# Designing a helical minibinder against a nonstructural protein

The target, a nonstructural protein or possibly one domain of it: MINEIYAIYDQATKAFVQFVPCMNERVANMTFEKLFKDKRLNVPMLYDYPNTFDVYCLGTFDDNTGIFENLPQHLLLLNFGSFAD

The starting binder, 74 residues long: SREEELYEELHKAYKLYEKIEAIAKERGDEEALAELVRIFREYVLPAYYQSVDEVLEKVKEANRILEEMLKELQ

Predicted starting complex, target first:
């Protein structure tokens, strides 16, 4: 099965700081919203500065072959500021 | 505790980031934006990888530099 790899990007450090495999974009959107609202993401400044953090799709992982493929350009999924009141 | 102190210093750093980035973007000051990134990558990014004792003094130093930078931009 092909999984998509989603990573949290910190705009301040210009670094990807955590990643999660998801089946597809719809699952990724639901997963990050739930994790954010439940405060289950272990990223120190995410909840105080949600506008500083994005999620990108980096590529794919095939669990049959063990092969990762990086996208030629990472695709923005969301910014955590969109979940803040 | 040192963990609480680190959290407070990180909070200060990201607050300064927001202020400095906003002013630098408004003025089109690309040199200031590049310096902001350099400071964060050198002094703040280690907080994701190193122990509290190793990083607390680095983040404090970042905050001293960022405070001076903000004053120069205002």
């Amino acid at each position: 099965m092909i999984n998509e790899i989603y990573a949290i990007y910190d705009q301040a450090t210009k670094a990807f700081v955590q990643f999660v495999p998801c089946m597809n974009e719809r699952v990724a959107n639901m997963t990050f919203e739930k994790l954010f609202k439940d405060k289950r993401l272990n990223v120190p400044m995410l909840y105080d500065y949600p506008n500083t953090f994005d999620v990108y799709c980096l590529g794919t992982f095939d669990d049959n072959t063990g092969i990762f493929e990086n996208l030629p350009q990472h695709l923005l999924l969301l910014n955590f500021g969109s979940f803040a009141d | 505790s040192r963990e609480e102190e680190l959290y407070e210093e990180l909070h200060k750093a990201y607050k300064l980031y927001e202020k400095i980035e906003a002013i630098a973007k408004e003025r089109g000051d690309e040199e200031a934006l590049a310096e902001l990134v350099r400071i964060f990558r050198e002094y703040v990014l280690p907080a994701y990888y190193q122990s509290v004792d190793e990083v607390l003094e680095k983040v404090k130093e970042a905050n001293r530099i960022l405070e001076e930078m903000l004053k120069e931009l205002q």

The site on the target has two neighboring parts. One runs from Asp10 to Val17, where two strands flank a loop made of Gln11, Ala12 and Thr13. The other includes the loop residues Val43, Pro44, Met45 and Tyr49, the helical Asp48 and Thr52, and the strand residue Phe53.

All structures and binding effects here are model predictions, so none should be taken as an experimental result. The starting binder has no reliable pose on the target, and each step mutates the best design so far.

## Helix 2 beside the target's Lys14

Step 1 is V37T, which is predicted to improve binding by a large margin. The binder now takes up a defined pose, with its Thr37 resting against the target's Lys14. Threonine is about the size of valine but has a hydroxyl in place of one methyl group, which may suit the surroundings of a lysine better. That modest contact hardly explains so large a gain, though. V37T is carried forward.

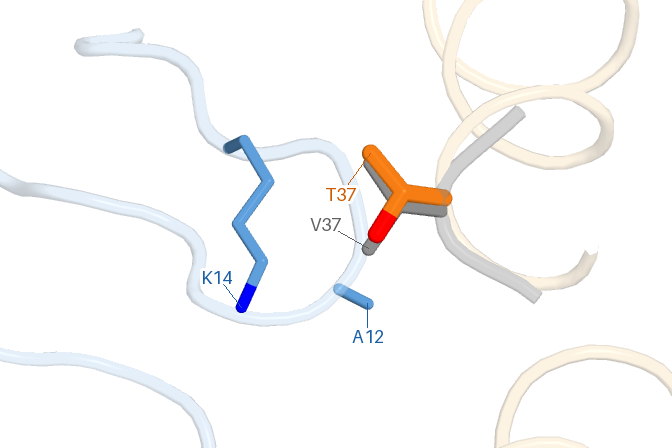
V37T near the target's Ala12 and Lys14, with the old side chain in gray, the new one in orange and target residues in blue. Each close-up shows one of several predicted models, with close polar atoms joined by dashes; the text goes by what most predictions agree on, which may be fewer bonds.

## Helix 1 along the target's Met45 and Tyr49

Step 2 gives the L10V variant, which is predicted to bind worse and is dropped. Both leucine and valine touch the target's Met45, and the binder's His11 even adds packing against the target's Asp48. The contacts alone don't explain the loss, but valine is shorter and less comfortable in a helix, so it may cover the methionine less well.

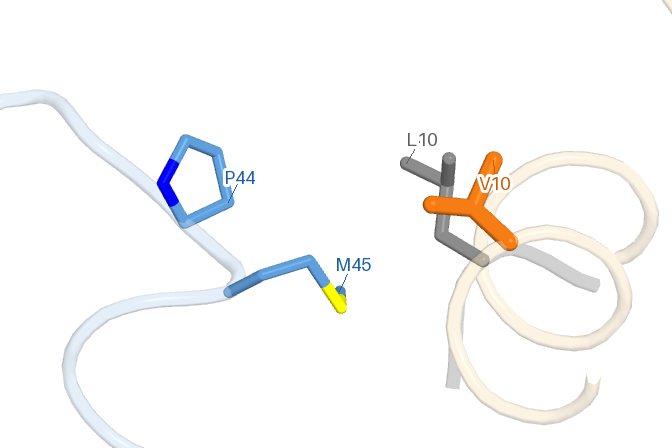
L10V with the target's Pro44 and Met45.

Step 3 is Y7P, and the predicted binding outlook is strongly negative. The binder's Tyr7 lies against the target's Met45 and hydrogen-bonds to its Asp48. With proline there, the model no longer finds a reliable pose. Proline lacks the backbone NH that a helix relies on, so distortion of helix 1 is a plausible cause.

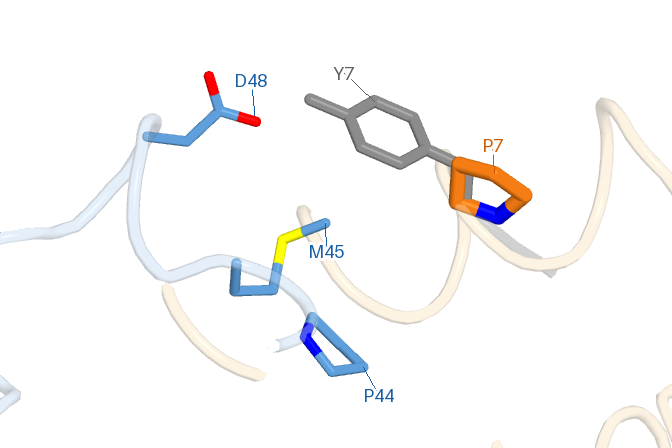
Y7P with the target's Pro44, Met45 and Asp48.

Step 4 puts H11P on the binder, and computed affinity falls far below the best design so far. His11 packs against the target's Tyr49 and hydrogen-bonds to it through both side chain and backbone. Proline retains only the backbone bond to that tyrosine and leans on the target's Met45 instead. The binder's Tyr17 gains a bond to the target's Gln11 backbone, but its Tyr7 loses hold of the target's Met45 and Asp48, suggesting a disturbance that spreads along the helix.

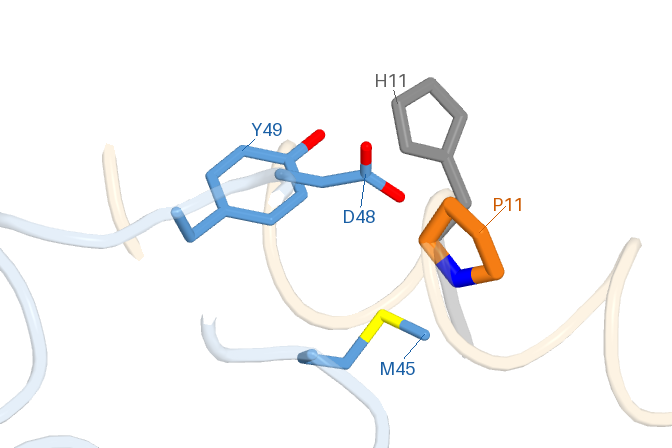
H11P with the target's Met45, Asp48 and Tyr49.

## Helix 3, away from the site

Step 5, V55A, is expected to improve binding. Neither side chain makes lasting contact with the target, yet the interface shifts. The binder's Lys15 now packs against the target's Tyr49, and its Tyr17 bonds to the target's Gln11 backbone. Meanwhile the binder's Tyr48 lets go of the target's Asp10 and Val17. Alanine favors helices more than valine does, so the benefit may come indirectly through the binder's fold. V55A joins V37T in the best design so far.

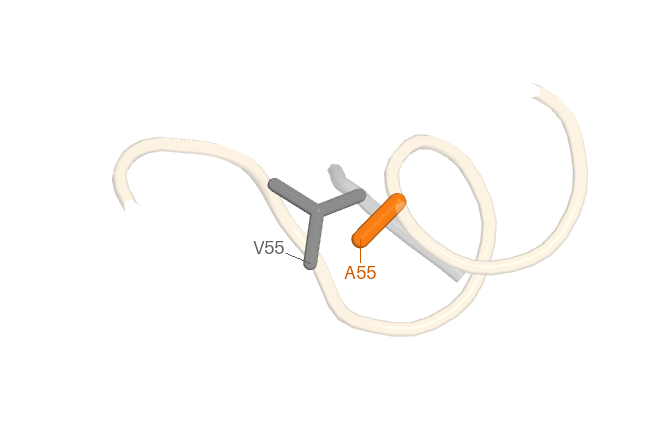
V55A, with no target residue close enough to be drawn.

## Helix 2 along the target's Thr13 to Ala15

Step 6 makes the R41K and L45K variant, which is expected to bind worse and is set aside. The binder's Arg41 hydrogen-bonds to the backbone of the target's Thr13 and Lys14 and packs against both, whereas Lys41 merely rests on Lys14. The binder's Lys45 touches the target's Thr13 and Ala15 just as leucine does. Arginine's broad guanidinium group is well suited to bridging backbone carbonyls, making its loss a reasonable suspect, but the two mutations are not separated.

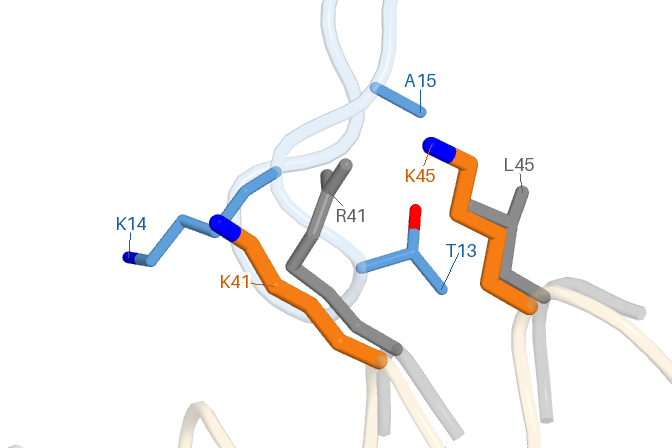
R41K and L45K with the target's Thr13, Lys14 and Ala15.

Step 7 is L45T, with a strongly negative outlook for predicted binding. The binder's Leu45 spans the target's Thr13 and Ala15. Threonine stays against Thr13 and adds a hydrogen bond to its backbone, but no longer reaches Ala15. The new bond apparently cannot make up for a shorter, more polar side chain that is also a poorer helix former.

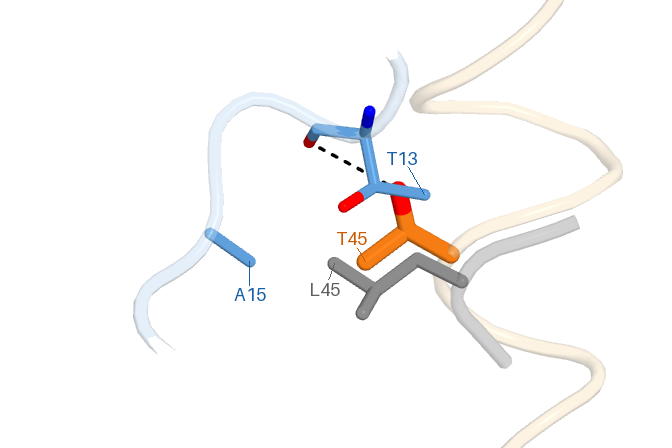
L45T with the target's Thr13 and Ala15.

## Helix 1 near the target's Ala12 and Thr52

Step 8 places E18Y on the binder, and modelled affinity drops steeply. Like glutamate, the tyrosine packs against the target's Tyr49, and it adds a hydrogen bond to the target's Thr52. However, the binder's Tyr14 loses the target's Phe53, and its Lys15 loses the target's Tyr49. The bulky ring may be gaining its own contact at the expense of its neighbors' fit.

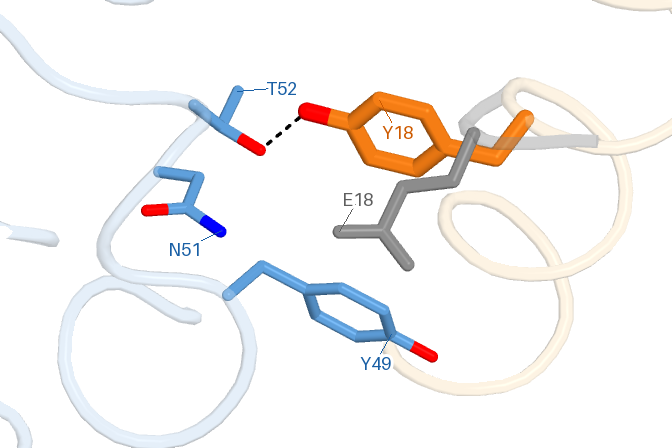
E18Y with the target's Tyr49, Asn51 and Thr52.

Step 9 combines Y17F and A47V, which together are predicted to improve binding. The binder's Phe17 still sits on the target's Ala12, but gives up tyrosine's contact with the target's Thr52 and its bond to the Gln11 backbone. Binder position 47, in helix 2, has no lasting target contact before or after. The binder's Leu45 slips off the target's Ala15, while its Tyr48 recovers the bond to the target's Asp10 and the packing on Val17. That recovery may explain the gain, though neither mutation can be credited alone. Both are carried forward.

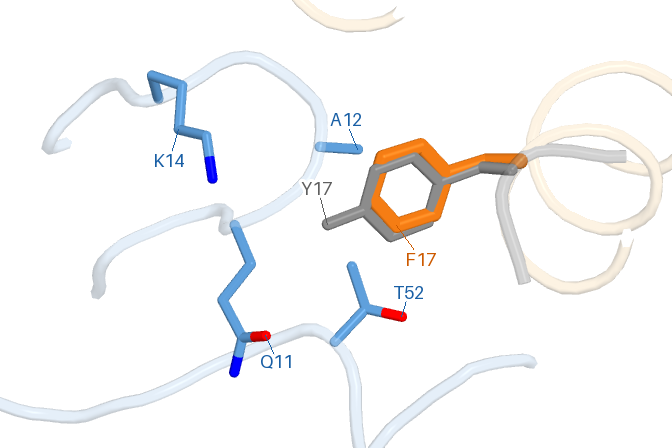
Y17F with the target's Gln11, Ala12, Lys14 and Thr52.

## The aromatic residues of helix 2

Step 10 gives the Y48F and Y49H variant, predicted to bind far worse and therefore dropped. The binder's Tyr48 bonds to the target's Asp10 and packs against its Val17 and Pro44. Phenylalanine keeps only Pro44. The binder's Tyr49 just grazes the target's Phe16, and histidine makes no lasting contact. Elsewhere the binder's Leu45 regains the target's Ala15, and its Tyr7 stops packing on the target's Asp48. The larger contact loss is at binder position 48, but this pair cannot settle the cause.

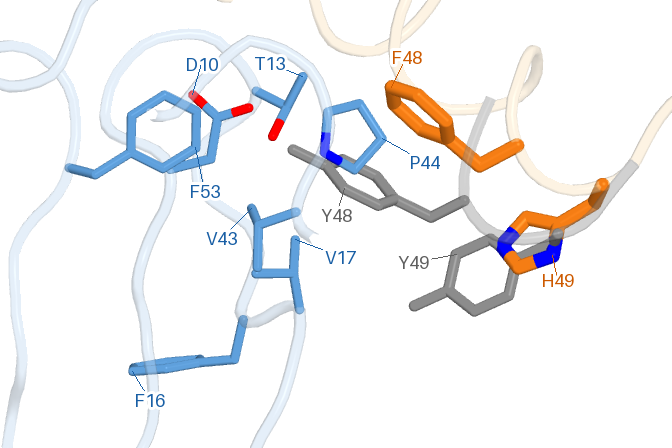
Y48F and Y49H with the target's Asp10, Thr13, Phe16, Val17, Val43, Pro44 and Phe53.

Step 11 is F40I, and the computed binding outlook is strongly negative. Isoleucine touches the target's Ala12 and Thr13, as phenylalanine does. The losses appear elsewhere: the binder's Val44 leaves the target's Thr13, and its Tyr7 no longer packs on the target's Asp48. A side chain that branches close to the backbone may change how the helix sits against this loop.

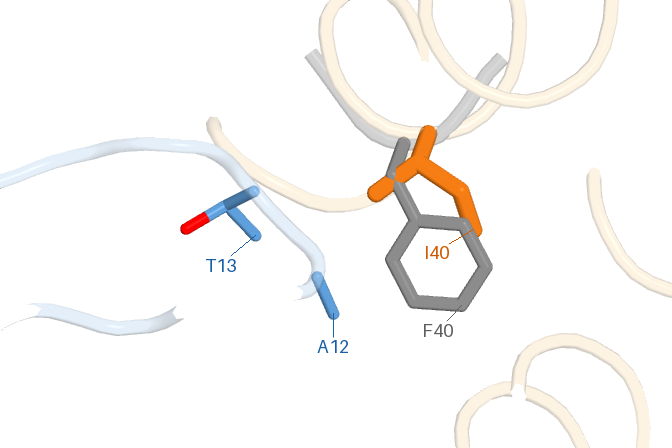
F40I with the target's Ala12 and Thr13.

Step 12 tries F40M on the binder, and predicted affinity roughly matches the best design so far. Methionine keeps the target's Ala12 but not Thr13. The binder's Leu45 picks up the target's Ala15, while its Lys15 loses the target's Tyr49. So a ring seems unnecessary here, and a flexible, unbranched chain may fit where isoleucine does not. With no gain, Phe40 stays.

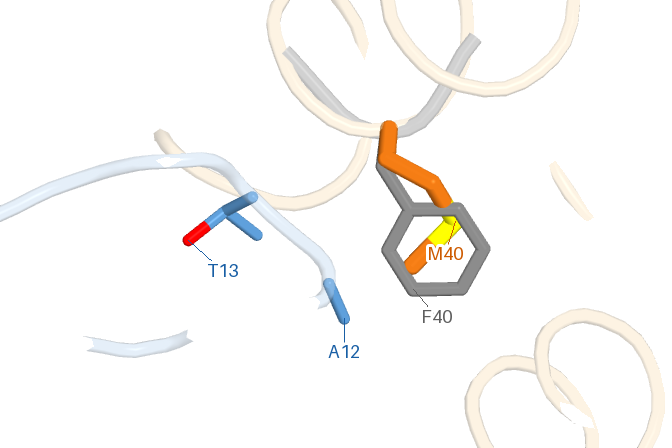
F40M with the target's Ala12 and Thr13.

## Side chains facing the target's Asp10, Asp48 and Tyr49

Step 13 pairs Y7F with E18R, a combination expected to impair binding. The binder's Phe7 keeps the target's Met45 but loses both the packing and the hydrogen bond with its Asp48. The binder's Arg18 stays on the target's Tyr49 and bonds to its Thr52, and the binder's Leu45 regains the target's Ala15. Either the missing hydroxyl or the reversed charge could be responsible. As in step 8, a new bond to Thr52 comes with no overall benefit.

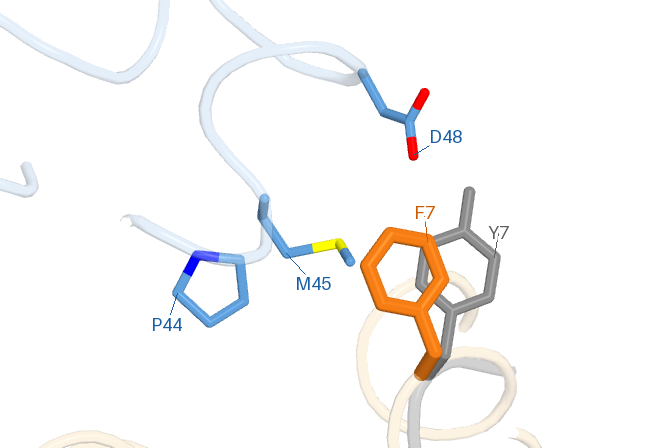
Y7F with the target's Pro44, Met45 and Asp48.

Step 14 makes the Y48F variant on its own, and it is expected to bind far worse. Removing the hydroxyl again costs the bond to the target's Asp10 and the packing on its Val17, leaving Pro44. The binder's Val44 also loses the target's Thr13, although its Leu45 gains the target's Ala15. This mutation is thus enough for a loss like that in step 10. The hydroxyl plausibly both satisfies the aspartate and holds the ring in position.

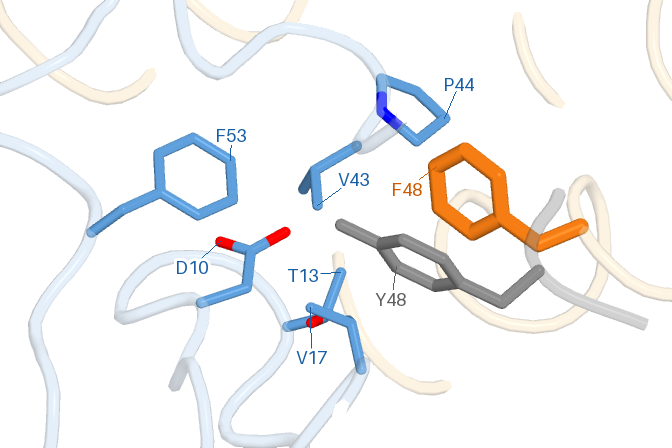
Y48F with the target's Asp10, Thr13, Val17, Val43, Pro44 and Phe53.

Step 15 is E18L with Y48F, and the predicted binding outlook is negative, though less so than for Y48F alone. The binder's Leu18 packs against the target's Tyr49 as glutamate does. Its Phe48 still cannot bond to the target's Asp10, but this time retains both Val17 and Pro44. The binder's Leu45 gains the target's Ala15, and its Lys15 loses the target's Tyr49. Leucine may soften the loss, but it is never tested with Tyr48 present.

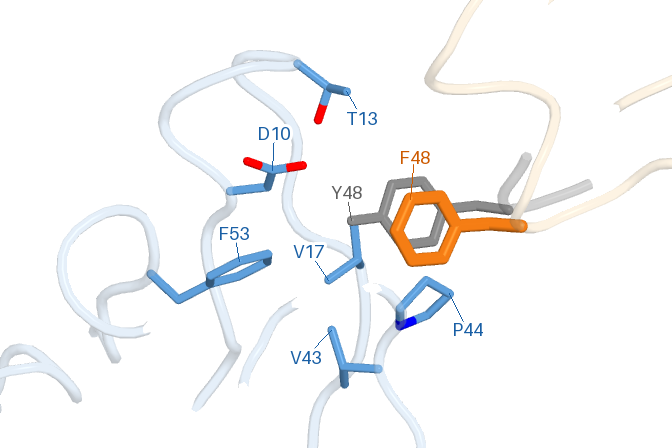
Y48F with the target's Asp10, Thr13, Val17, Val43, Pro44 and Phe53.

Step 16 puts K15F and F17L on the binder, and computed affinity falls sharply. Beforehand, Lys15 packs against the target's Tyr49 and bonds to it through the backbone, while Phe17 covers the target's Ala12. The variant has no reliable pose, so there are no new contacts to interpret. Adding a ring at one position or removing it at the other could each upset the fit of helix 1.

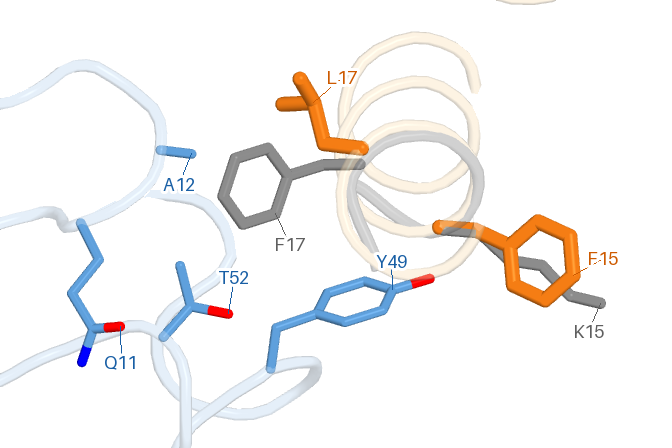
K15F and F17L, laid onto the earlier design's pose, with the target's Gln11, Ala12, Tyr49 and Thr52.

Step 17, Y7S, is predicted to make little difference to binding. The binder's Ser7 only brushes the target's Met45 and loses tyrosine's packing and hydrogen bond with the target's Asp48. Those contacts therefore look dispensable. This supports a backbone explanation for Y7P, and hints that Arg18 contributes to the loss in step 13, although Phe7 is never tested alone. Tyr7 stays.

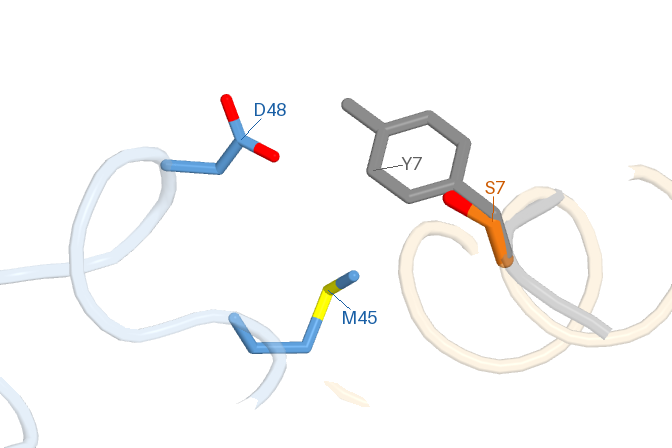
Y7S with the target's Met45 and Asp48.

## What this target wants from a binder

The best design overall comes from step 9 and carries Y17F, V37T, A47V and V55A: SREEELYEELHKAYKLFEKIEAIAKERGDEEALAELTRIFREYVLPVYYQSVDEALEKVKEANRILEEMLKELQ

It has a confidently modelled interface and is predicted to bind far better than the starting design.

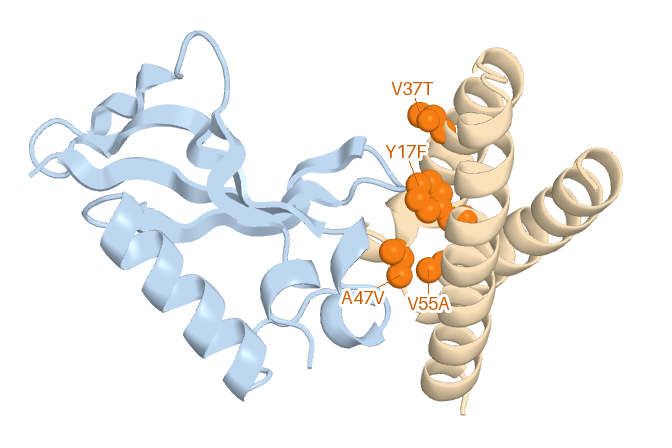
The whole final complex, with the target in pale blue, the binder in pale orange and the side chains that differ from the start as orange spheres.

On binder helix 1, the predictions favor leucine over valine at position 10, against the target's Met45, and keep His11, Lys15 and Glu18 around the target's Tyr49. The binder's Tyr14 is never mutated, but looks central: it bonds to the target's Asp10 and packs against Asp10, Ala12, Met45, Tyr49, Thr52 and Phe53. The binder's Phe17 supplies a nonpolar face for the target's Ala12, while position 7 accepts either tyrosine or serine.

On binder helix 2, they favor a small polar threonine at 37 beside the target's Lys14, and phenylalanine or methionine at 40 over the target's Ala12. The binder's Arg41 bonds to the target backbone, and its Val44 and Leu45 pack against the target's Thr13. Position 48 wants tyrosine, with a hydroxyl for the target's Asp10 and a ring for its Val17 and Pro44. Away from the interface, alanine is preferred to valine at binder position 55.

The predictions argue against proline at binder positions 7 and 11, a bulky tyrosine at 18, the loss of the Tyr48 hydroxyl, and the beta-branched replacements tried at 10, 40 and 45. They also give little reason to chase an extra hydrogen bond if it costs the packing around it.